# Engineering a nanobody against a SirA family protein

The surface this nanobody covers is a patch of β-strand and neighbouring helix on a SirA family protein from Sulfolobaceae. All structures and outcomes here come from computed predictions of the interface, not from measurements.

Target sequence, possibly a single domain: MSEVIQSKEELRSYLQAKEAIGTDKVEVVVTEDVLEASPEIARKYNYSIVDGEDLPNGYVKLYLVYRKLK

Starting nanobody: QVQLVETGGGLVQPGGSLRLSCTASGFTFREYSMRWVRQAPGKGLEWLSGILARSGFATYADSVKGRFTISRDNAKNTLYLQMNSLQPDDTAVYFCAASKDGGILFGSISGTIDYWGQGTQVTVSS

Predicted starting complex, target first:
Amino acid sequence: MSEVIQSKEELRSYLQAKEAIGTDKVEVVVTEDVLEASPEIARKYNYSIVDGEDLPNGYVKLYLVYRKLK
Amino acid sequence: QVQLVETGGGLVQPGGSLRLSCTASGFTFREYSMRWVRQAPGKGLEWLSGILARSGFATYADSVKGRFTISRDNAKNTLYLQMNSLQPDDTAVYFCAASKDGGILFGSISGTIDYWGQGTQVTVSS
Repeated sequence: MSEVIQSKEELRSYLQAKEAIGTDKVEVVVTEDVLEASPEIARKYNYSIVDGEDLPNGYVKLYLVYRKLK
Repeated sequence: QVQLVETGGGLVQPGGSLRLSCTASGFTFREYSMRWVRQAPGKGLEWLSGILARSGFATYADSVKGRFTISRDNAKNTLYLQMNSLQPDDTAVYFCAASKDGGILFGSISGTIDYWGQGTQVTVSS
């Protein structure tokens, strides 16, 4: 079961840590209010959101892939 | 009877725009994630974009990101694809597809597709 990310700061910290250790593929569960900011936050840490899944209770599971842009 | 019917295809010059529609009947449209997929002459299927049922979150293939926009109107049971800056390489038959709940996987057509449309031809030629 993935940990639910409930704030923008939590998502930033999570992706920063994943990038720092070189994680290629990331799966996260976010709340709907975090979802709106997720593309911008993901891009900051060189992740692209490639898939998503609606979950119960308004949660969304996101699938991210590391894409270092030149 | 379940139907997905694509419309809006046609002949367009390079740099032009088209808006495709996919009208659904026979199932509860708002509960289904939707996808656009195309097949160029002599090629396999290429996933272009998908949109989640409830959240409306959308993703795009790199080949169309920034040029194509997926959207849906649940009141009209209709899925849309706005295509801008069309080029000859965009020539293909365009299909919509529906799946009940779950993700809108990137890449090859994988996972469970419940319904397919019959396709609409888009031709980009000078």

Each mutant is built on the template, the best design so far, and compared with it. Mutations lie in the nanobody's binding loops, CDR1, CDR2 and CDR3. Residues belong to the nanobody unless marked as the target's.

1. L52->I/R54->H changes CDR2 of the starting design, which has no reliably modelled position on the target and so no assignable contacts. Predicted affinity is lower. The mutant cannot be placed reliably either, leaving the result unexplained.

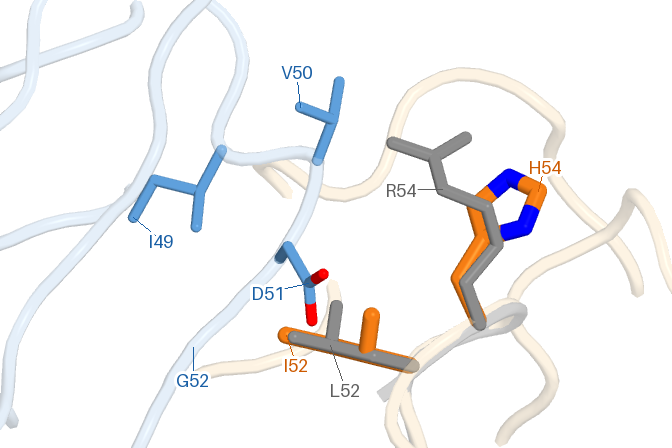
L52->I/R54->H is overlaid near target I49 to G52, with old side chains gray, new ones orange and target residues blue. Each close-up shows one of several predicted models, with close polar atoms joined by dashes; the description keeps to bonds found in a majority of the models.

2. F57->V/G103->Y/I104->Y/L105->N shrinks a CDR2 aromatic and rewrites three CDR3 residues, none with known partners. The mutant is a poorer predicted binder. Its placement remains uncertain, and no single mutation can be blamed.

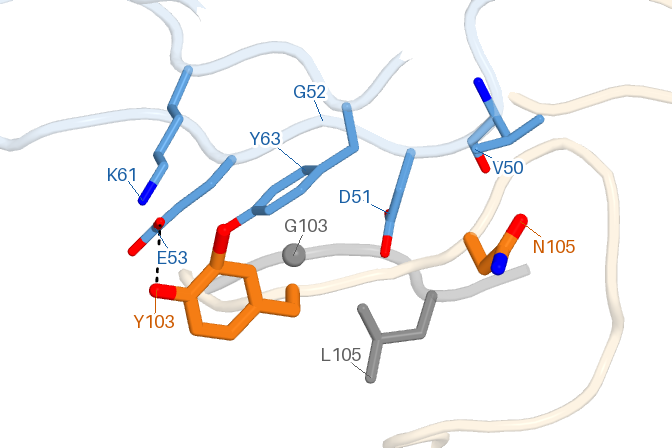
G103->Y and L105->N appear near target V50 to E53, K61 and Y63.

3. L52->N/G103->L makes a CDR2 leucine polar and gives a CDR3 glycine a hydrophobic side chain, again where contacts are undefined. The pair is predicted to weaken binding. No dependable interface emerges to show why, and the starting design remains the template.

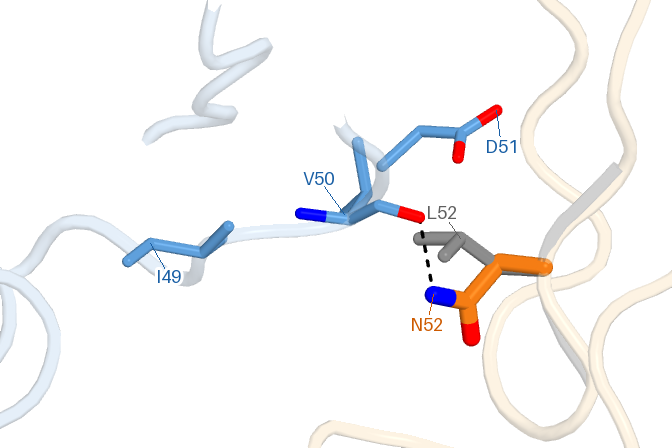
L52->N is overlaid beside target I49, V50 and D51.

4. G102->R/G103->R puts arginines in place of two CDR3 glycines with no established contacts. Predicted affinity is higher, and this mutant becomes the template. The nanobody now has a defined position: R103 forms a salt bridge with target D51 and rests against target E53 and Y63, while R102 lies against target E53 and hydrogen-bonds to the backbone of target D54. Positive charge plausibly suits this acidic strand, though the arginines' separate contributions are unknown.

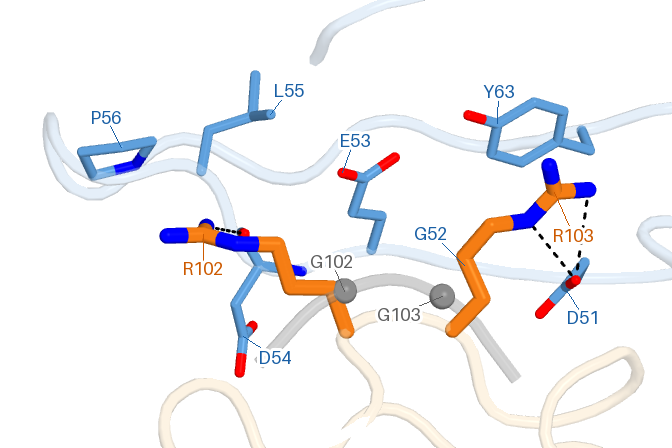
G102->R/G103->R is shown with target D51 to P56 and Y63.

5. L52->K/R103->K replaces the leucine lying along target G52, E53 and D54, and the arginine paired with target D51. The combination is predicted to be strongly deleterious, and the binding mode becomes uncertain. Added positive charge seems insufficient in itself: lysine may reproduce neither leucine's compact packing nor the flat, multiply hydrogen-bonding tip of arginine.

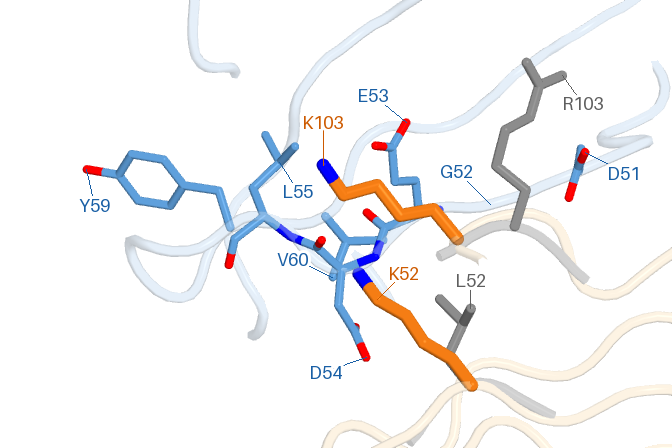
L52->K/R103->K is overlaid near target D51 to L55.

6. R54->Y/F57->V/R103->F/L105->I alters both loops. In the template, R54 forms salt bridges with target E32 and D54, F57 sits against target L35, I49 and L62, R103 pairs with target D51, and L105 contacts target V50 and D51. Predicted affinity is far lower, with no trustworthy complex. Aromatic rings cannot replace the arginines' salt bridges, and valine probably covers less of the hydrophobic patch.

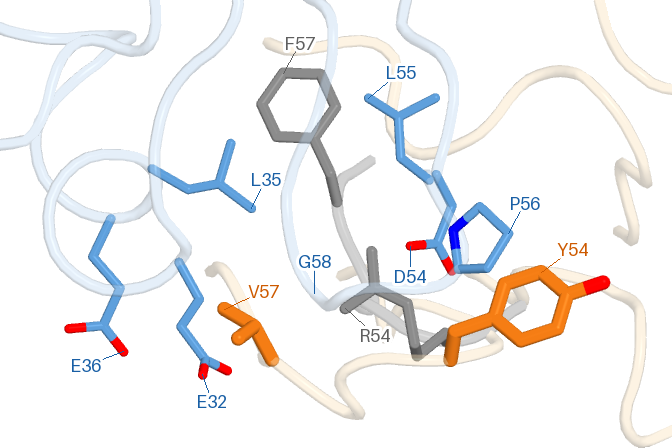
R54->Y and F57->V appear with target E32, L35, D54 and G58.

7. S55->E/L105->Y exchanges a serine that hydrogen-bonds to target D54 through both backbone and side chain, and the leucine against target V50 and D51. This is predicted to impair binding severely. The new contacts are unresolved, but glutamate would put a negative charge beside target D54, making repulsion a likely contributor.

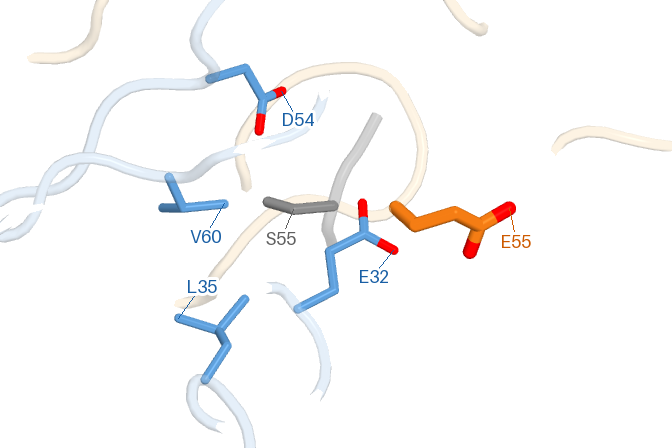
S55->E is overlaid near target E32, L35, D54 and V60.

8. A53->H/R54->F/R103->W/L105->N changes an alanine whose backbone bonds to target D54, both salt-bridging arginines, and the leucine beside target V50 and D51. The result is a much poorer predicted binder without a settled orientation. Losing the charged partners of target E32, D51 and D54 is a reasonable explanation, although the other mutations may contribute.

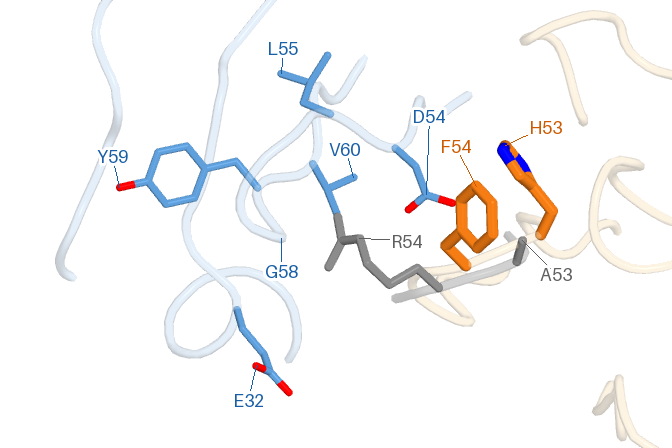
A53->H and R54->F are shown near target E32, D54, G58 and Y59.

9. F57->Y/T59->N adds a hydroxyl to the ring on target L35, I49 and L62, and replaces a threonine touching target V50 and D51. Predicted affinity is much lower, and the nanobody can no longer be placed with confidence. A hydroxyl may be costly to bury among aliphatic side chains, but lost threonine packing could matter as well.

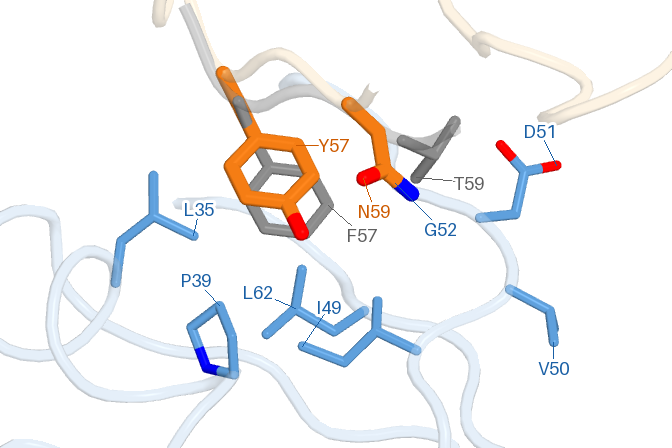
F57->Y/T59->N appears with target L35, P39, I49 to G52 and L62.

10. S55->D/F57->W substitutes the serine bonded to target D54 and enlarges the ring on the target's hydrophobic patch. Together they are predicted to weaken binding greatly. No clear complex remains, but aspartate, like glutamate in mutant 7, could repel target D54, and tryptophan may be too bulky.

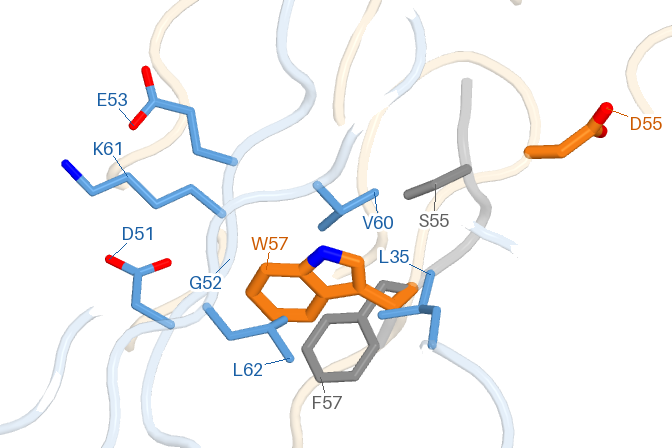
S55->D/F57->W is overlaid near target L35, D51 to E53 and L62.

11. R54->H/S55->Y/R102->Y/L105->D replaces three residues that bond to target D54, along with the leucine at target V50 and D51. The set is predicted to be highly deleterious and yields no dependable contacts. Removing two arginines while adding an aspartate probably makes a poor electrostatic match for the acidic strand.

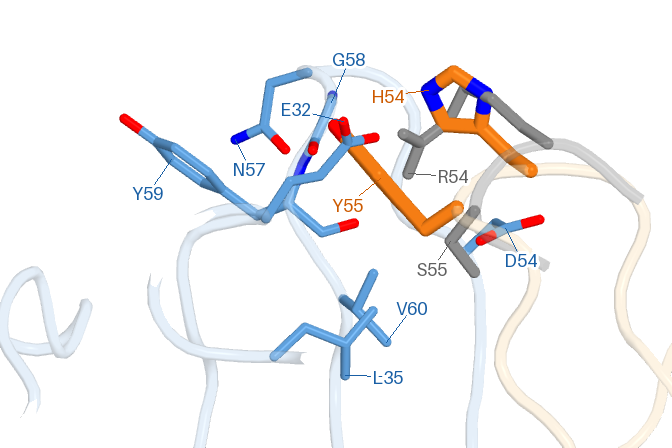
R54->H and S55->Y are overlaid near target E32, D54 and N57 to V60.

12. S33->T/R102->G/L105->P/F106->V spans CDR1 and CDR3. S33 has no persistent partner, R102 contacts target E53 and D54, L105 meets target V50 and D51, and F106 only grazes target D51. Predicted affinity is far higher, and all four mutations enter the template. V106 now packs against target V50 and shares a backbone-to-backbone hydrogen bond with it, P105 rests on target D51, and the unchanged I104 gains contact with target G52. G102 merely brushes the strand, and T33 still lacks a partner. Proline may stiffen the loop while valine, which favors extended backbones, aligns it with the target strand, though neither is tested alone. R102 appears dispensable in this setting.

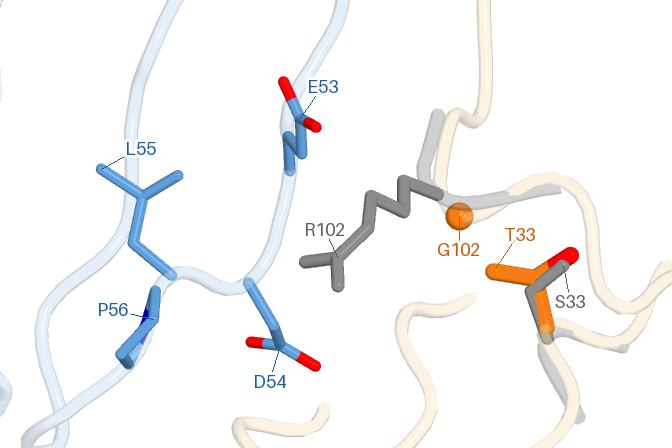
R102->G and S33->T are shown with target E53 to P56.

13. R54->N/S55->E changes the arginine bridging target E32 and D54 and the serine bonded to target D54. Against the new template, this is a far poorer predicted binder, with an uncertain binding mode. The likely cause is that the loop loses a positive charge and gains a negative one beside two carboxylates.

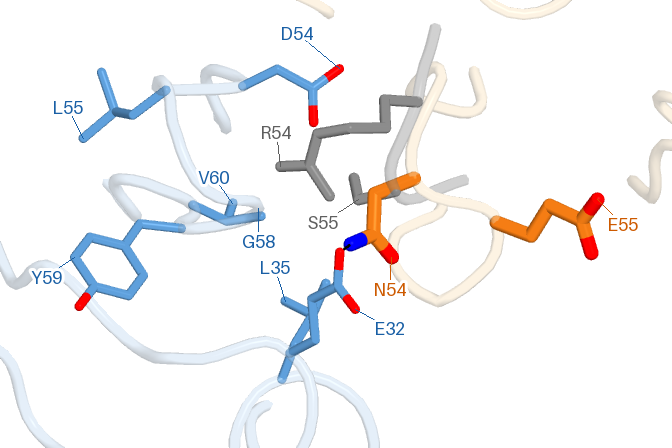
R54->N/S55->E appears near target E32, L35, D54 and Y59.

14. L52->S/S55->H/G102->R/R103->H alters residues along the target strand. L52 covers target G52 to D54, which G102 skims; S55 bonds to target D54; and R103 pairs with target D51 and hydrogen-bonds to target Y63. The mutations are predicted to impair binding sharply, leaving no reliable placement. Arginine at 102 apparently cannot compensate for changing the other three side chains.

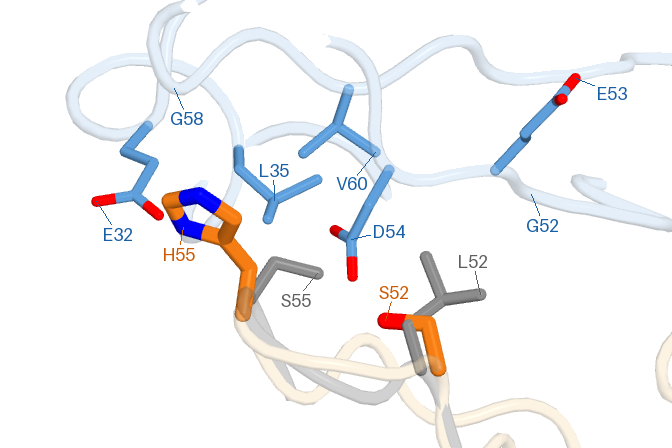
L52->S and S55->H are overlaid near target E32 and G52 to D54.

15. R54->I/P105->L/V106->F/T112->S replaces the arginine between target E32 and D54, restores the starting residues opposite target D51 and V50, and changes a threonine with no lasting contact. Predicted affinity is far lower, although the complex stays defined. I54 keeps its backbone bond and packing with target D54 but has no salt bridges, and F106 loses hold of target V50. L105 bonds through its backbone to target D51, I104 gains a backbone bond with target G52, and S112 has no partner. The losses at 54 and 106 probably outweigh these gains.

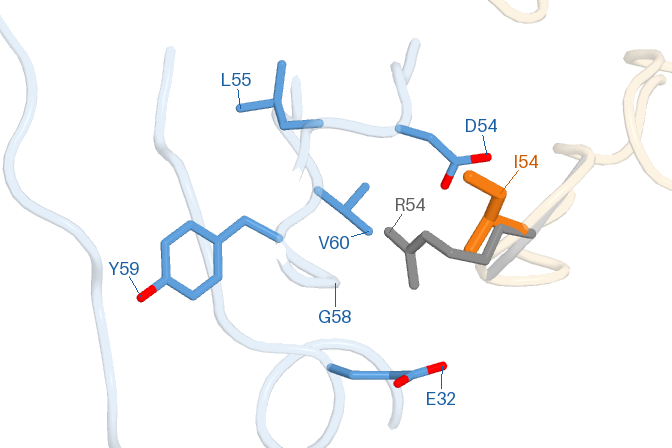
R54->I is shown with target E32, D54, G58 and Y59.

16. A53->I/G102->L/P105->E/V106->I enlarges two small residues near target D54 and replaces the proline on target D51 and the valine on target V50. This is predicted to weaken binding substantially. With the new contacts undetermined, crowding and repulsion between E105 and target D51 are only possible explanations.

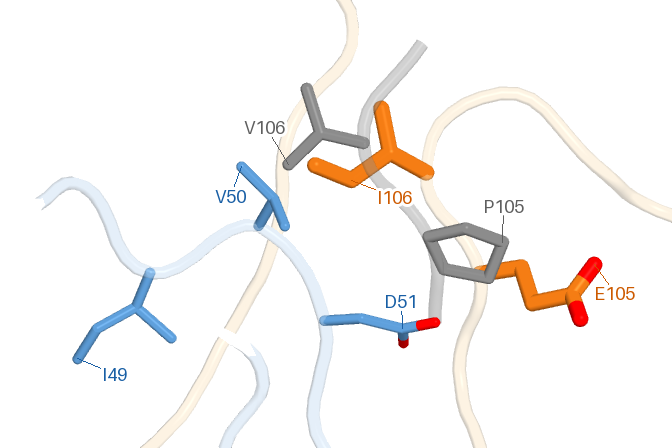
P105->E and V106->I appear beside target I49, V50 and D51.

17. E31->D/K100->R makes charge-preserving swaps in CDR1 and CDR3, at positions without consistent target contact. The pair is predicted to be neutral, and the template is kept. Neither new residue engages the target, which probably explains why little changes.

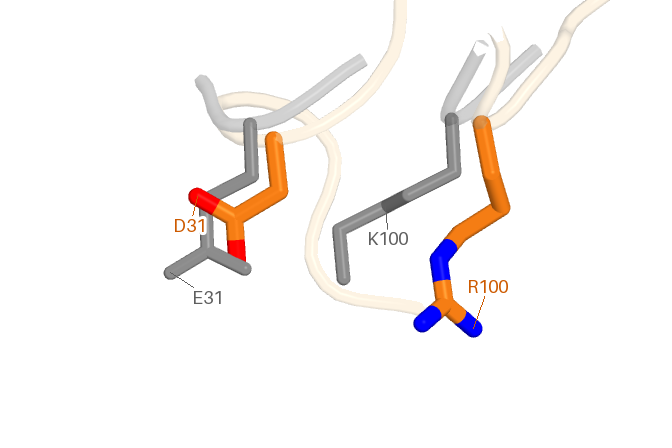
E31->D/K100->R is shown with no target residue near enough to draw.

The best design overall is mutant 12, which differs from the start by S33->T/G103->R/L105->P/F106->V. It is a far better predicted binder than the starting nanobody, and its interface is modelled with moderate confidence.

Final nanobody: QVQLVETGGGLVQPGGSLRLSCTASGFTFREYTMRWVRQAPGKGLEWLSGILARSGFATYADSVKGRFTISRDNAKNTLYLQMNSLQPDDTAVYFCAASKDGRIPVGSISGTIDYWGQGTQVTVSS

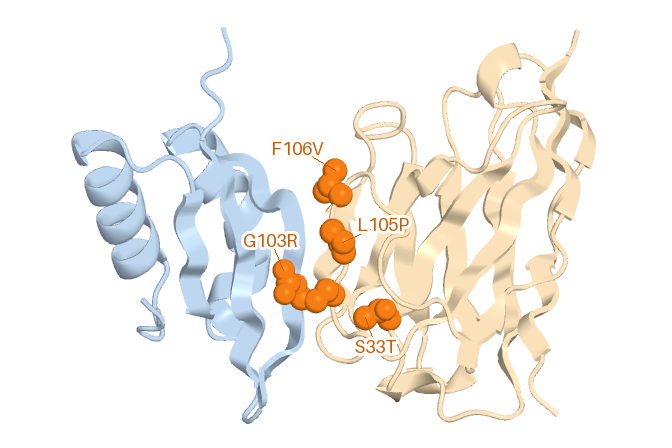
The final complex has the target in pale blue and the nanobody in pale orange, with side chains that differ from the start as orange spheres.

The predictions favor a binder that meets this target's acidic residues with well-placed arginines: R54 for target E32 and D54, and R103 for target D51 and nearby Y63. In CDR2 they also favor leucine at 52 along the strand, small uncharged residues at 53 and 55 that hydrogen-bond to target D54, and phenylalanine at 57 against target L35, P39, I49 and L62. In CDR3, the preferred I104, P105 and V106 follow target G52, D51 and V50, combining aliphatic packing with backbone hydrogen bonds from I104 and V106.

Because every mutant carries several mutations, these individual preferences remain inferences. Within that limit, the predictions disfavor replacing either arginine, placing acidic side chains at 55 or 105, making 52 polar, or changing the size or polarity of the ring at 57.